# Worked Problems on a Nanobody Against an HNH Endonuclease

Target, HNH endonuclease (Gammaproteobacteria), possibly one domain: MINEPTTQKIKRPTSKKTLNELREIATSQTSEKLELKEKLQVIQYRSEAIKIYTKKRSKGYCEGCNEPAPFNTKSGPYLEVHHLTRLADGGADTPENVIALCPTCHRRVHYSTDKNTYNLTLINKAKDIEIKLQHTLDN
Starting binder, a nanobody: EVQLVESGGGLVQAGGSLRLSCVASGIRVWAANLAWYRQPPGNERDWVATIEYEDIDYADSVKGRFTVSRDNAKNTLYLQMNSLEPEDTATYYCWDEVFAIWGQGTLVTVSS

Computed backbone of the complex, before any changes:
């Protein structure tokens, strides 16, 4: 089938960030020349961007169980962002290391008897989601 | 997969009203950055309105006449068009900004 996606954007009054912009913020490099205070501000900005990115990527569904978020808030459907590899263990605030979960799935990955196996499943899901998304966004 | 399907277009006399629907699948409308655009015959697509959560913005040409709303239970975005003018004649499209997905459009013809 046919064609690259075409975006016909006429100027919008809103300055809300797109999924690509959020991804670029989250994966940006922190300059080694920045002072410590500035580095911390960049890190917080990137951390906020990855959370918004992950929730938008999820389309309002839990990425673990594929069910809709259990309820809405003023800032969107309620989902929790889980890091698949902890920052202390070498993980990062990157798109492939985060997943949006409903509260039940998020507690399963932390507290269940199958938590380690479940987390491995979630790692694979996040990779698949990002691969499919990159194909869509690169066009 | 995200899909958007518009409906509700048709022929209406000037001064009349029409409500367009955009049914979403694969995405919850409350999670989405959605917009209405329109393409008059022989012209480029023009922005009409944008909605994200509770933030709604309208093009100046439609303010006061058009209203956007959502029904989360039906996962549907609406465009209520009142006081229609012949210049509102266009194919109306629903658009999702985050994933760059368009619907197929619904034709509105406003006769004098």
């Amino acid at each position: 089938m046919i064609n690259e996606p075409t975006t016909q954007k006429i100027k919008r009054p809103t300055s809300k960030k797109t999924l690509n912009e959020l991804r670029e913020i989250a994966t940006s490099q922190t300059s080694e020349k920045l002072e410590l205070k500035e580095k911390l501000q960049v890190i917080q900005y990137r951390s906020e961007a990855i959370k918004i990115y992950t929730k938008k990527r999820s389309k309002g569904y839990c990425e673990g169980c594929n069910e809709p978020a259990p309820f809405n808030t003023k800032s969107g459907p309620y989902l929790e962002v889980h890091h698949l590899t902890r920052l202390a263990d070498g993980g990062a605030d990157t798109p492939e290391n985060v997943i949006a979960l409903c509260p039940t799935c998020h507690r399963r990955v932390h507290y269940s008897t199958d938590k380690n196996t479940y987390n491995l499943t979630l790692i694979n899901k996040a990779k698949d989601i990002e691969i499919k998304l990159q194909h869509t966004l690169d066009n | 997969e995200v899909q958007l399907v518009e409906s509700g277009g048709g022929l209406v006399q000037a001064g009349g009203s029409l409500r367009l629907s955009c049914v979403a699948s694969g995405i919850r409308v409350w999670a989405a950055n959605l917009a209405w655009y329109r393409q008059p015959p022989g012209n480029e697509r023009d922005w009409v309105a944008t909605i994200e959560y509770e933030d709604i913005d309208y093009a100046d040409s439609v303010k006061g006449r058009f209203t956007v709303s959502r029904d989360n239970a039906k996962n549907t975005l609406y465009l209520q068009m009142n006081s229609l003018e012949p210049e509102d004649t266009a194919t109306y499209y629903c658009w999702d900004e985050v994933f760059a997905i368009w619907g197929q459009g619904t034709l509105v013809t406003v006769s004098s």

## The site

HNH endonucleases are enzymes that cut DNA. The site here combines helix residues (L19, K56, R57, L133) with loop residues, chiefly K16 to T18, K59 to Y61, P68 and N72 to P77. It is rich in positive charge, with greasy patches at L19 and L133 and a compact loop around G76 and P77. Residues are numbered sequentially along each chain, so antibody numbering does not apply.

Every structure and every verdict on binding below is a structure prediction model's reasonable guess; nothing has been measured. The template is the running best, and each design is compared with it.

## The second loop and its edge

Problem. In the binder's second loop, T50 has no steady target contact and D57 only grazes the target's P13. Suppose T50V and D57H were introduced together. What would happen to binding?

Solution. It would probably weaken, and by a large margin. Neither new residue gets a dependable placement. The old contacts are too slight to explain this, though D57H does remove a negative charge facing a positively charged target. The template stays.

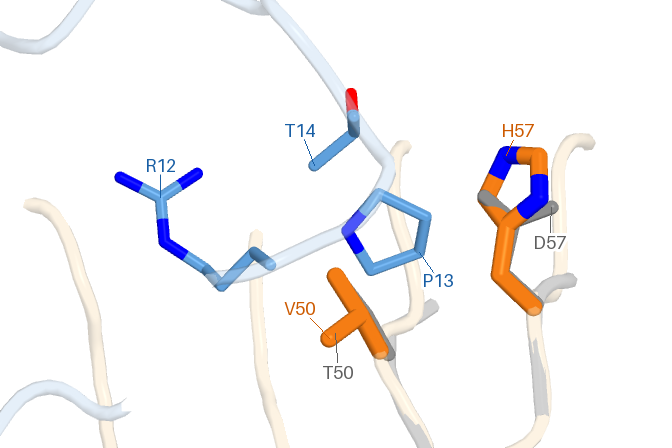
Close-up of T50V and D57H laid onto the earlier design's pose, with the old side chains gray, the new ones orange and target residues R12, P13 and T14 blue. In every panel, a dashed line is a polar contact in that particular model; only those that persist from model to model count as bonds in the text.

## The first loop, with the third

Problem. In the binder's first loop, G26 lies at the margin of K59 and Y61, while A31 packs against K59 and P77 and its backbone hydrogen-bonds to K56. Assuming the G26R, A31Y variant were built, would it beat the template at binding the target?

Solution. Probably not; it would fall far short. The model finds no reliable pose for either new side chain. A likely reason is that arginine brings positive charge towards K59 while tyrosine puts bulk where alanine was small. The template is unchanged.

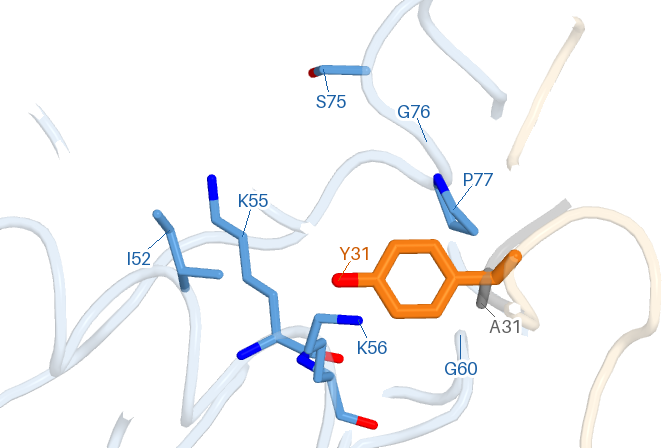
Close-up of A31Y, with target residues I52, K55, K56, G60, S75, G76 and P77.

Problem. A31 is substituted again, now by valine, alongside E97K in the third loop, where E97 forms a salt bridge with the target's R12. Relative to the template, is the A31V, E97K variant a tighter or a looser binder?

Solution. Looser, by a wide margin, in the model's estimate. Confidence in the placement of both residues is lost. E97K swaps attraction to R12 for repulsion, and valine is bulkier than alanine; the pair cannot say which matters more. The template stands.

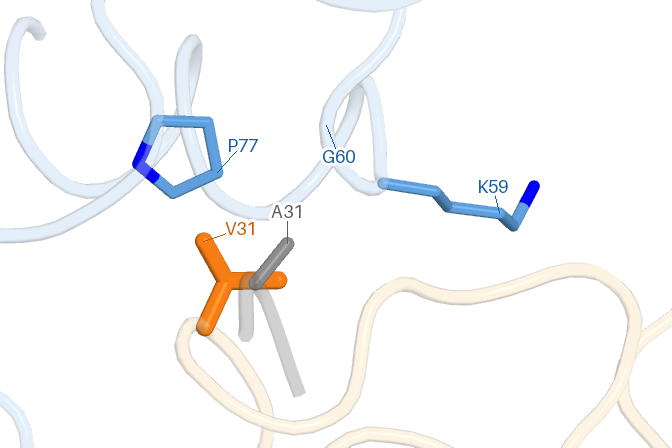
Close-up of A31V, with target residues K59, G60 and P77.

Problem. W30, in the first loop, packs on N72, G76 and P77, and its side chain hydrogen-bonds to the backbone of T73. E97 still pairs with R12. Would W30Y with E97N be a gain or a loss for binding to the target?

Solution. A gain, the model predicts. Y30 keeps every contact W30 had, as a smaller aromatic ring with a polar group plausibly can. N97 gives up the salt bridge and merely brushes T18, and Y53 loses its hydrogen bond to the backbone of S75. The listed contacts therefore don't explain the improvement. Both substitutions enter the template.

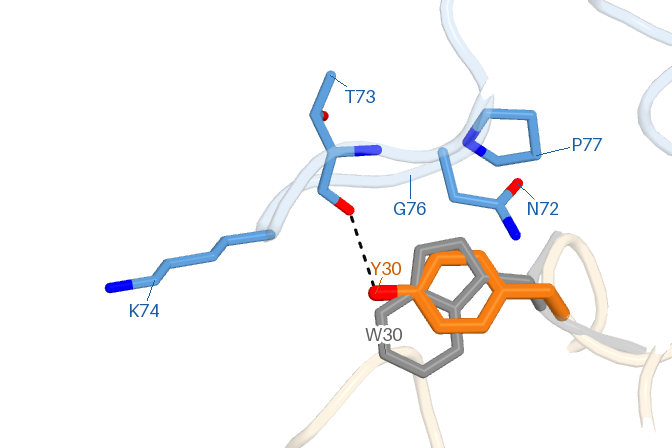
Close-up of W30Y, with target residues N72, T73, K74, G76 and P77.

## The second loop against S75 and G76

Problem. T50 still has no steady contact, while Y53 packs on S75 and G76. Does T50S with Y53S leave the predicted affinity of the binder intact?

Solution. No, affinity is expected to drop sharply. S50 is as idle as T50 was, but S53 only skims K74, S75 and G76, and A31 no longer packs on K59. The loss probably traces to Y53, since serine lacks the ring that covered this loop. The template is kept.

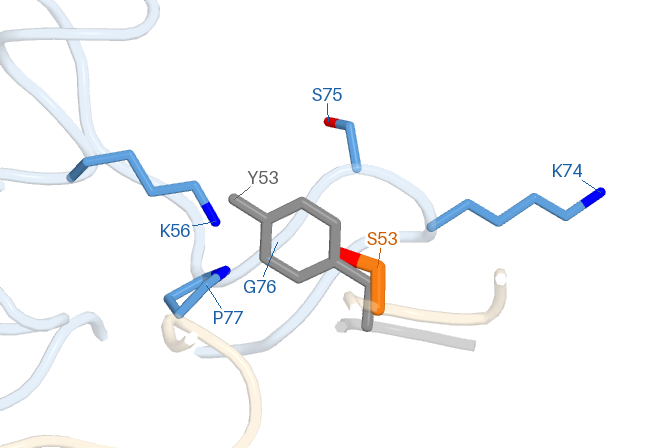
Close-up of Y53S, with target residues K56, K74, S75, G76 and P77.

## The outer ends of the first and third loops

Problem. G26 sits at the fringe of K59 and Y61, and A100, in the third loop, has no steady contact. Suppose G26F and A100E were introduced into the binder. What would happen to its binding?

Solution. It would likely improve. F26 remains at the fringe, but E100 packs on T18, the pose shifts, and the backbone of V98 gains a hydrogen bond with that of L19. A negative side chain plausibly suits this stretch, where K16 and K17 lie close by in sequence, though the pair leaves the credit unassigned. Both substitutions join the template.

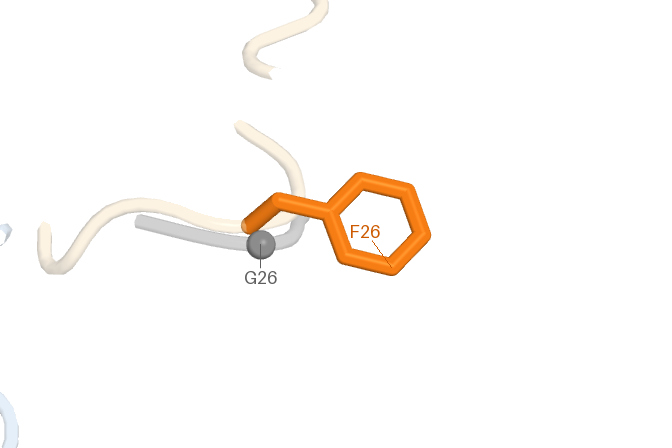
Close-up of G26F, where no target residue is close enough to be drawn.

## The first loop over K59

Problem. I27 packs on K59, and A31 on K59 and P77. Assuming the I27W, A31E variant were built, would it beat the template at binding the target?

Solution. Probably not; it is predicted to be far worse, with neither residue convincingly placed. Glutamate's charge should attract K59, so size is the likelier problem: both new side chains are larger than the old. The template remains.

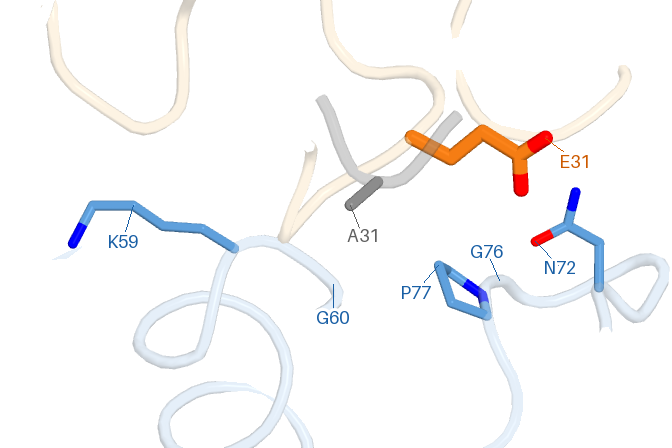
Close-up of A31E laid onto the earlier design's pose, with target residues K59, G60, N72, G76 and P77.

Problem. N33 makes light contact with K16 and K56. Y53 hydrogen-bonds to K56 and packs on S75 and G76. Relative to the template, is the N33W, Y53W variant a tighter or a looser binder?

Solution. Looser, and heavily so, by prediction. The model cannot settle either tryptophan. Y53W keeps an aromatic ring, so the added bulk of two large side chains is a reasonable suspect. The template does not change.

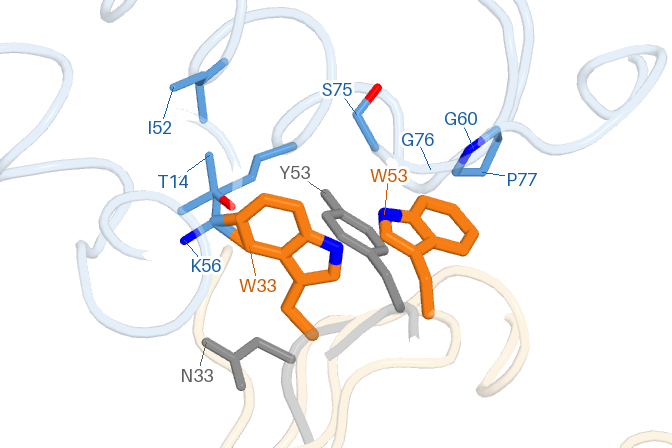
Close-up of Y53W and N33W, with target residues T14, I52, K56, G60, S75, G76 and P77.

## The greasy contact at L19

Problem. I27 packs on K59, and F99, in the third loop, packs on L19 and K59. Would I27V with F99V be a gain or a loss for binding to the target?

Solution. A loss, and a large one, in the prediction. V27 still packs on K59, whereas V99 makes only faint contact with L19, K59 and L137, and E54 lets go of K74. This points towards F99: valine is greasy but probably too small to fill phenylalanine's place. The template holds.

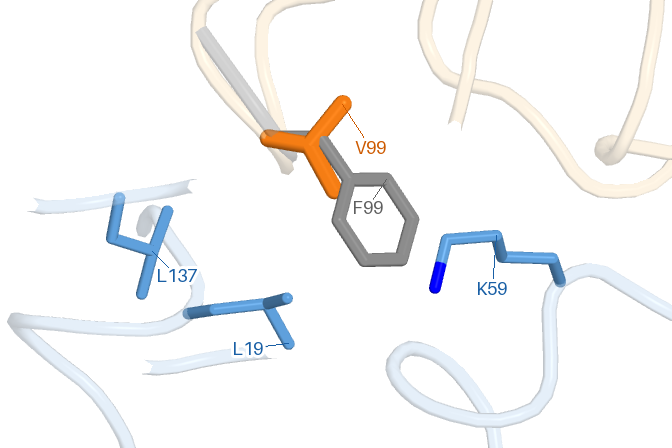
Close-up of F99V with the old binder laid onto the new pose, showing target residues L19, K59 and L137.

## The pocket between N72 and P77

Problem. Y30 packs on N72, G76 and P77 and hydrogen-bonds to the backbone of T73; E54 packs on K74. Does Y30R with E54N leave the predicted affinity of the binder intact?

Solution. No, affinity falls steeply in the model, and both residues lose their trusted positions. The pair adds a positive charge and removes a negative one close to K74, which likely hurts. The template carries on.

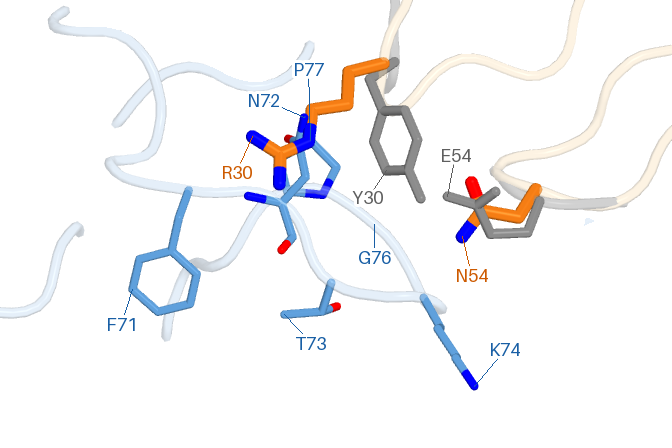
Close-up of Y30R and E54N laid onto the earlier design's pose, with target residues F71, N72, T73, K74, G76 and P77.

Problem. The same two residues, with the same contacts, now become greasy. Suppose Y30I and E54L were introduced into the binder. What would happen to its binding?

Solution. It would probably weaken greatly, again without a credible pose at either position. Isoleucine is greasy but has neither a ring nor a group to hydrogen-bond with T73, and leucine has no charge to offer K74. The template is retained.

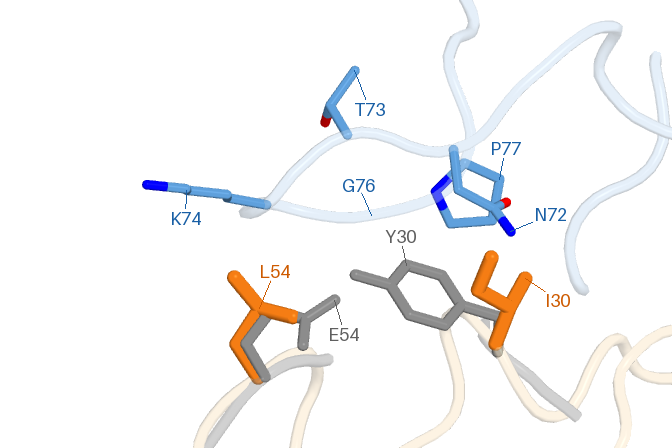
Close-up of Y30I and E54L laid onto the earlier design's pose, with target residues N72, T73, K74, G76 and P77.

Problem. Small residues come next at these positions. Assuming the Y30S, E54A variant were built, would it beat the template at binding the target?

Solution. Probably not; a large deficit is predicted, and the placement is once more unreliable. Serine keeps a hydroxyl but not the ring, which suggests that polarity alone cannot replace Y30. The change at E54 may contribute. The template stays in place.

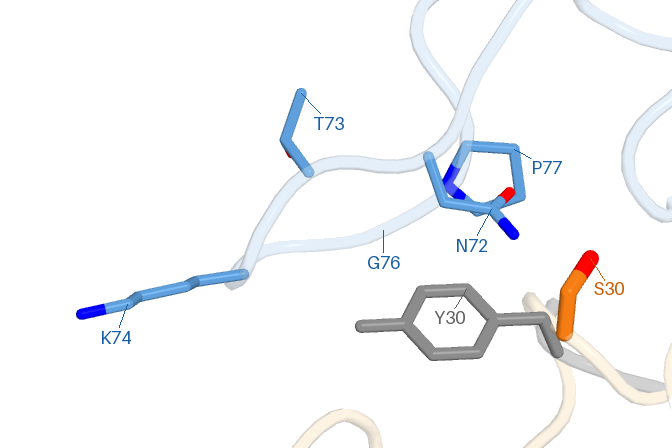
Close-up of Y30S laid onto the earlier design's pose, with target residues N72, T73, K74, G76 and P77.

## Back to the third loop, then the first

Problem. F26 lightly touches K59 and Y61, while F99 packs on L19 and K59. Relative to the template, is the F26Y, F99K variant a tighter or a looser binder?

Solution. Looser by far, according to the model, which places neither residue with confidence. Lysine at 99 probably suits the spot badly, putting a charge against greasy L19 and next to the like charge of K59. The template is untouched.

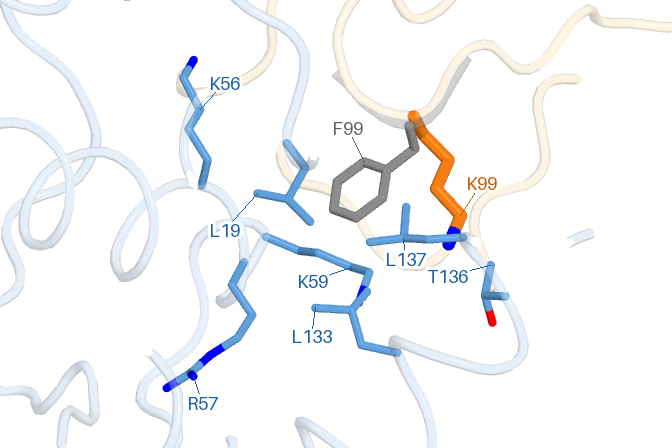
Close-up of F99K laid onto the earlier design's pose, with target residues L19, K56, R57, K59, L133, T136 and L137.

Problem. R28 shares a backbone-to-backbone hydrogen bond with K59 and packs on G60, Y61 and P68. Y53 hydrogen-bonds to K56 and packs on S75 and G76. Would R28Q with Y53L be a gain or a loss for binding to the target?

Solution. A loss, predicted to be large, with no dependable pose for either residue. Leucine lacks tyrosine's ring and its hydrogen-bonding group, and glutamine is shorter than arginine; the two effects can't be separated. The template persists.

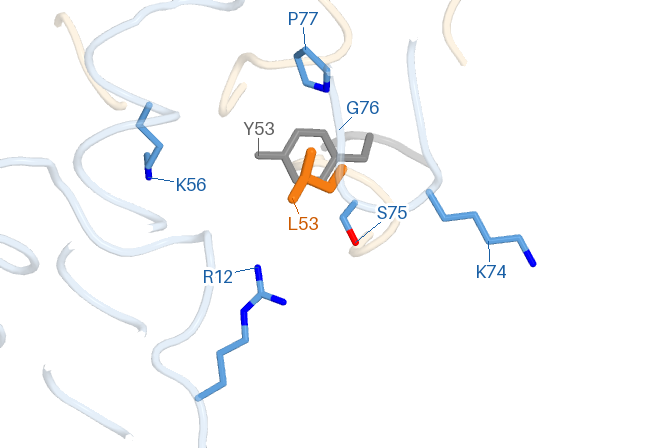
Close-up of Y53L, with target residues R12, K56, K74, S75, G76 and P77.

Problem. I27 packs on K59, and A31 on K59 and P77. Does I27T with A31T leave the predicted affinity of the binder intact?

Solution. No, affinity drops markedly in the prediction, and the model commits to neither threonine. One is less greasy than isoleucine, the other larger than alanine, and either could disturb the packing. The template is not replaced.

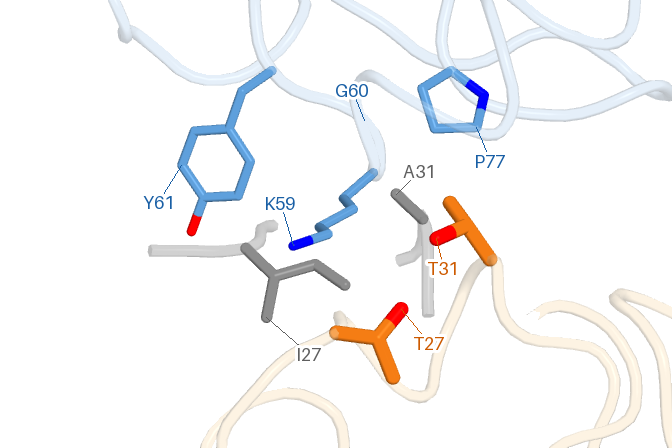
Close-up of A31T and I27T, with target residues K59, G60, Y61 and P77.

## The complete interface

The overall best design carries W30Y, E97N, G26F and A100E. It is predicted to bind far better than the starting nanobody, with moderate confidence in its interface.

Final binder: EVQLVESGGGLVQAGGSLRLSCVASFIRVYAANLAWYRQPPGNERDWVATIEYEDIDYADSVKGRFTVSRDNAKNTLYLQMNSLEPEDTATYYCWDNVFEIWGQGTLVTVSS

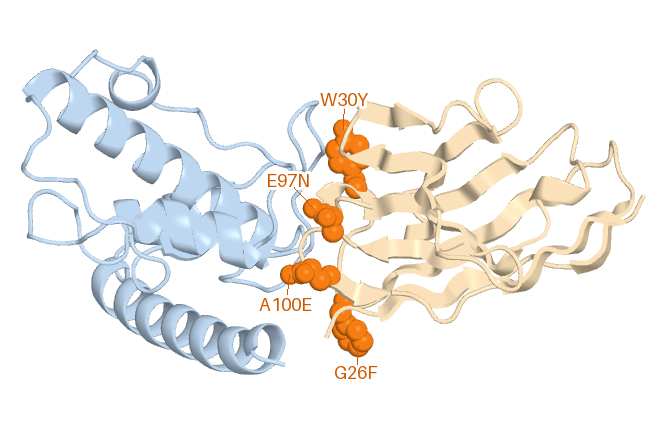
The whole final complex, target pale blue and binder pale orange, with side chains that differ from the start shown as orange spheres.

## What this target wants from a binder

The predictions favor an aromatic residue with a polar group at 30, set against N72, G76 and P77. Tyrosine and tryptophan both make these contacts, while arginine, isoleucine and serine all fare badly, though always alongside a change at E54. They favor tyrosine at 53, over S75 and G76 and bonded to K56; serine, leucine and tryptophan each come with a large loss.

At 31, small looks best: tyrosine, valine, glutamate and threonine all fail, each with a partner substitution. At 99, a large greasy ring suits L19 and K59, and valine or lysine is best avoided. Isoleucine at 27 seems worth keeping, although valine there holds its contact with K59.

Negative charge generally suits this lysine-rich surface, as with E52 against K56, E54 against K74 and perhaps E100 near T18. The salt bridge from E97 to R12 appears dispensable, but a positive charge at 97 is a risk. Because every design changes two residues at once, these remain leanings to test one substitution at a time.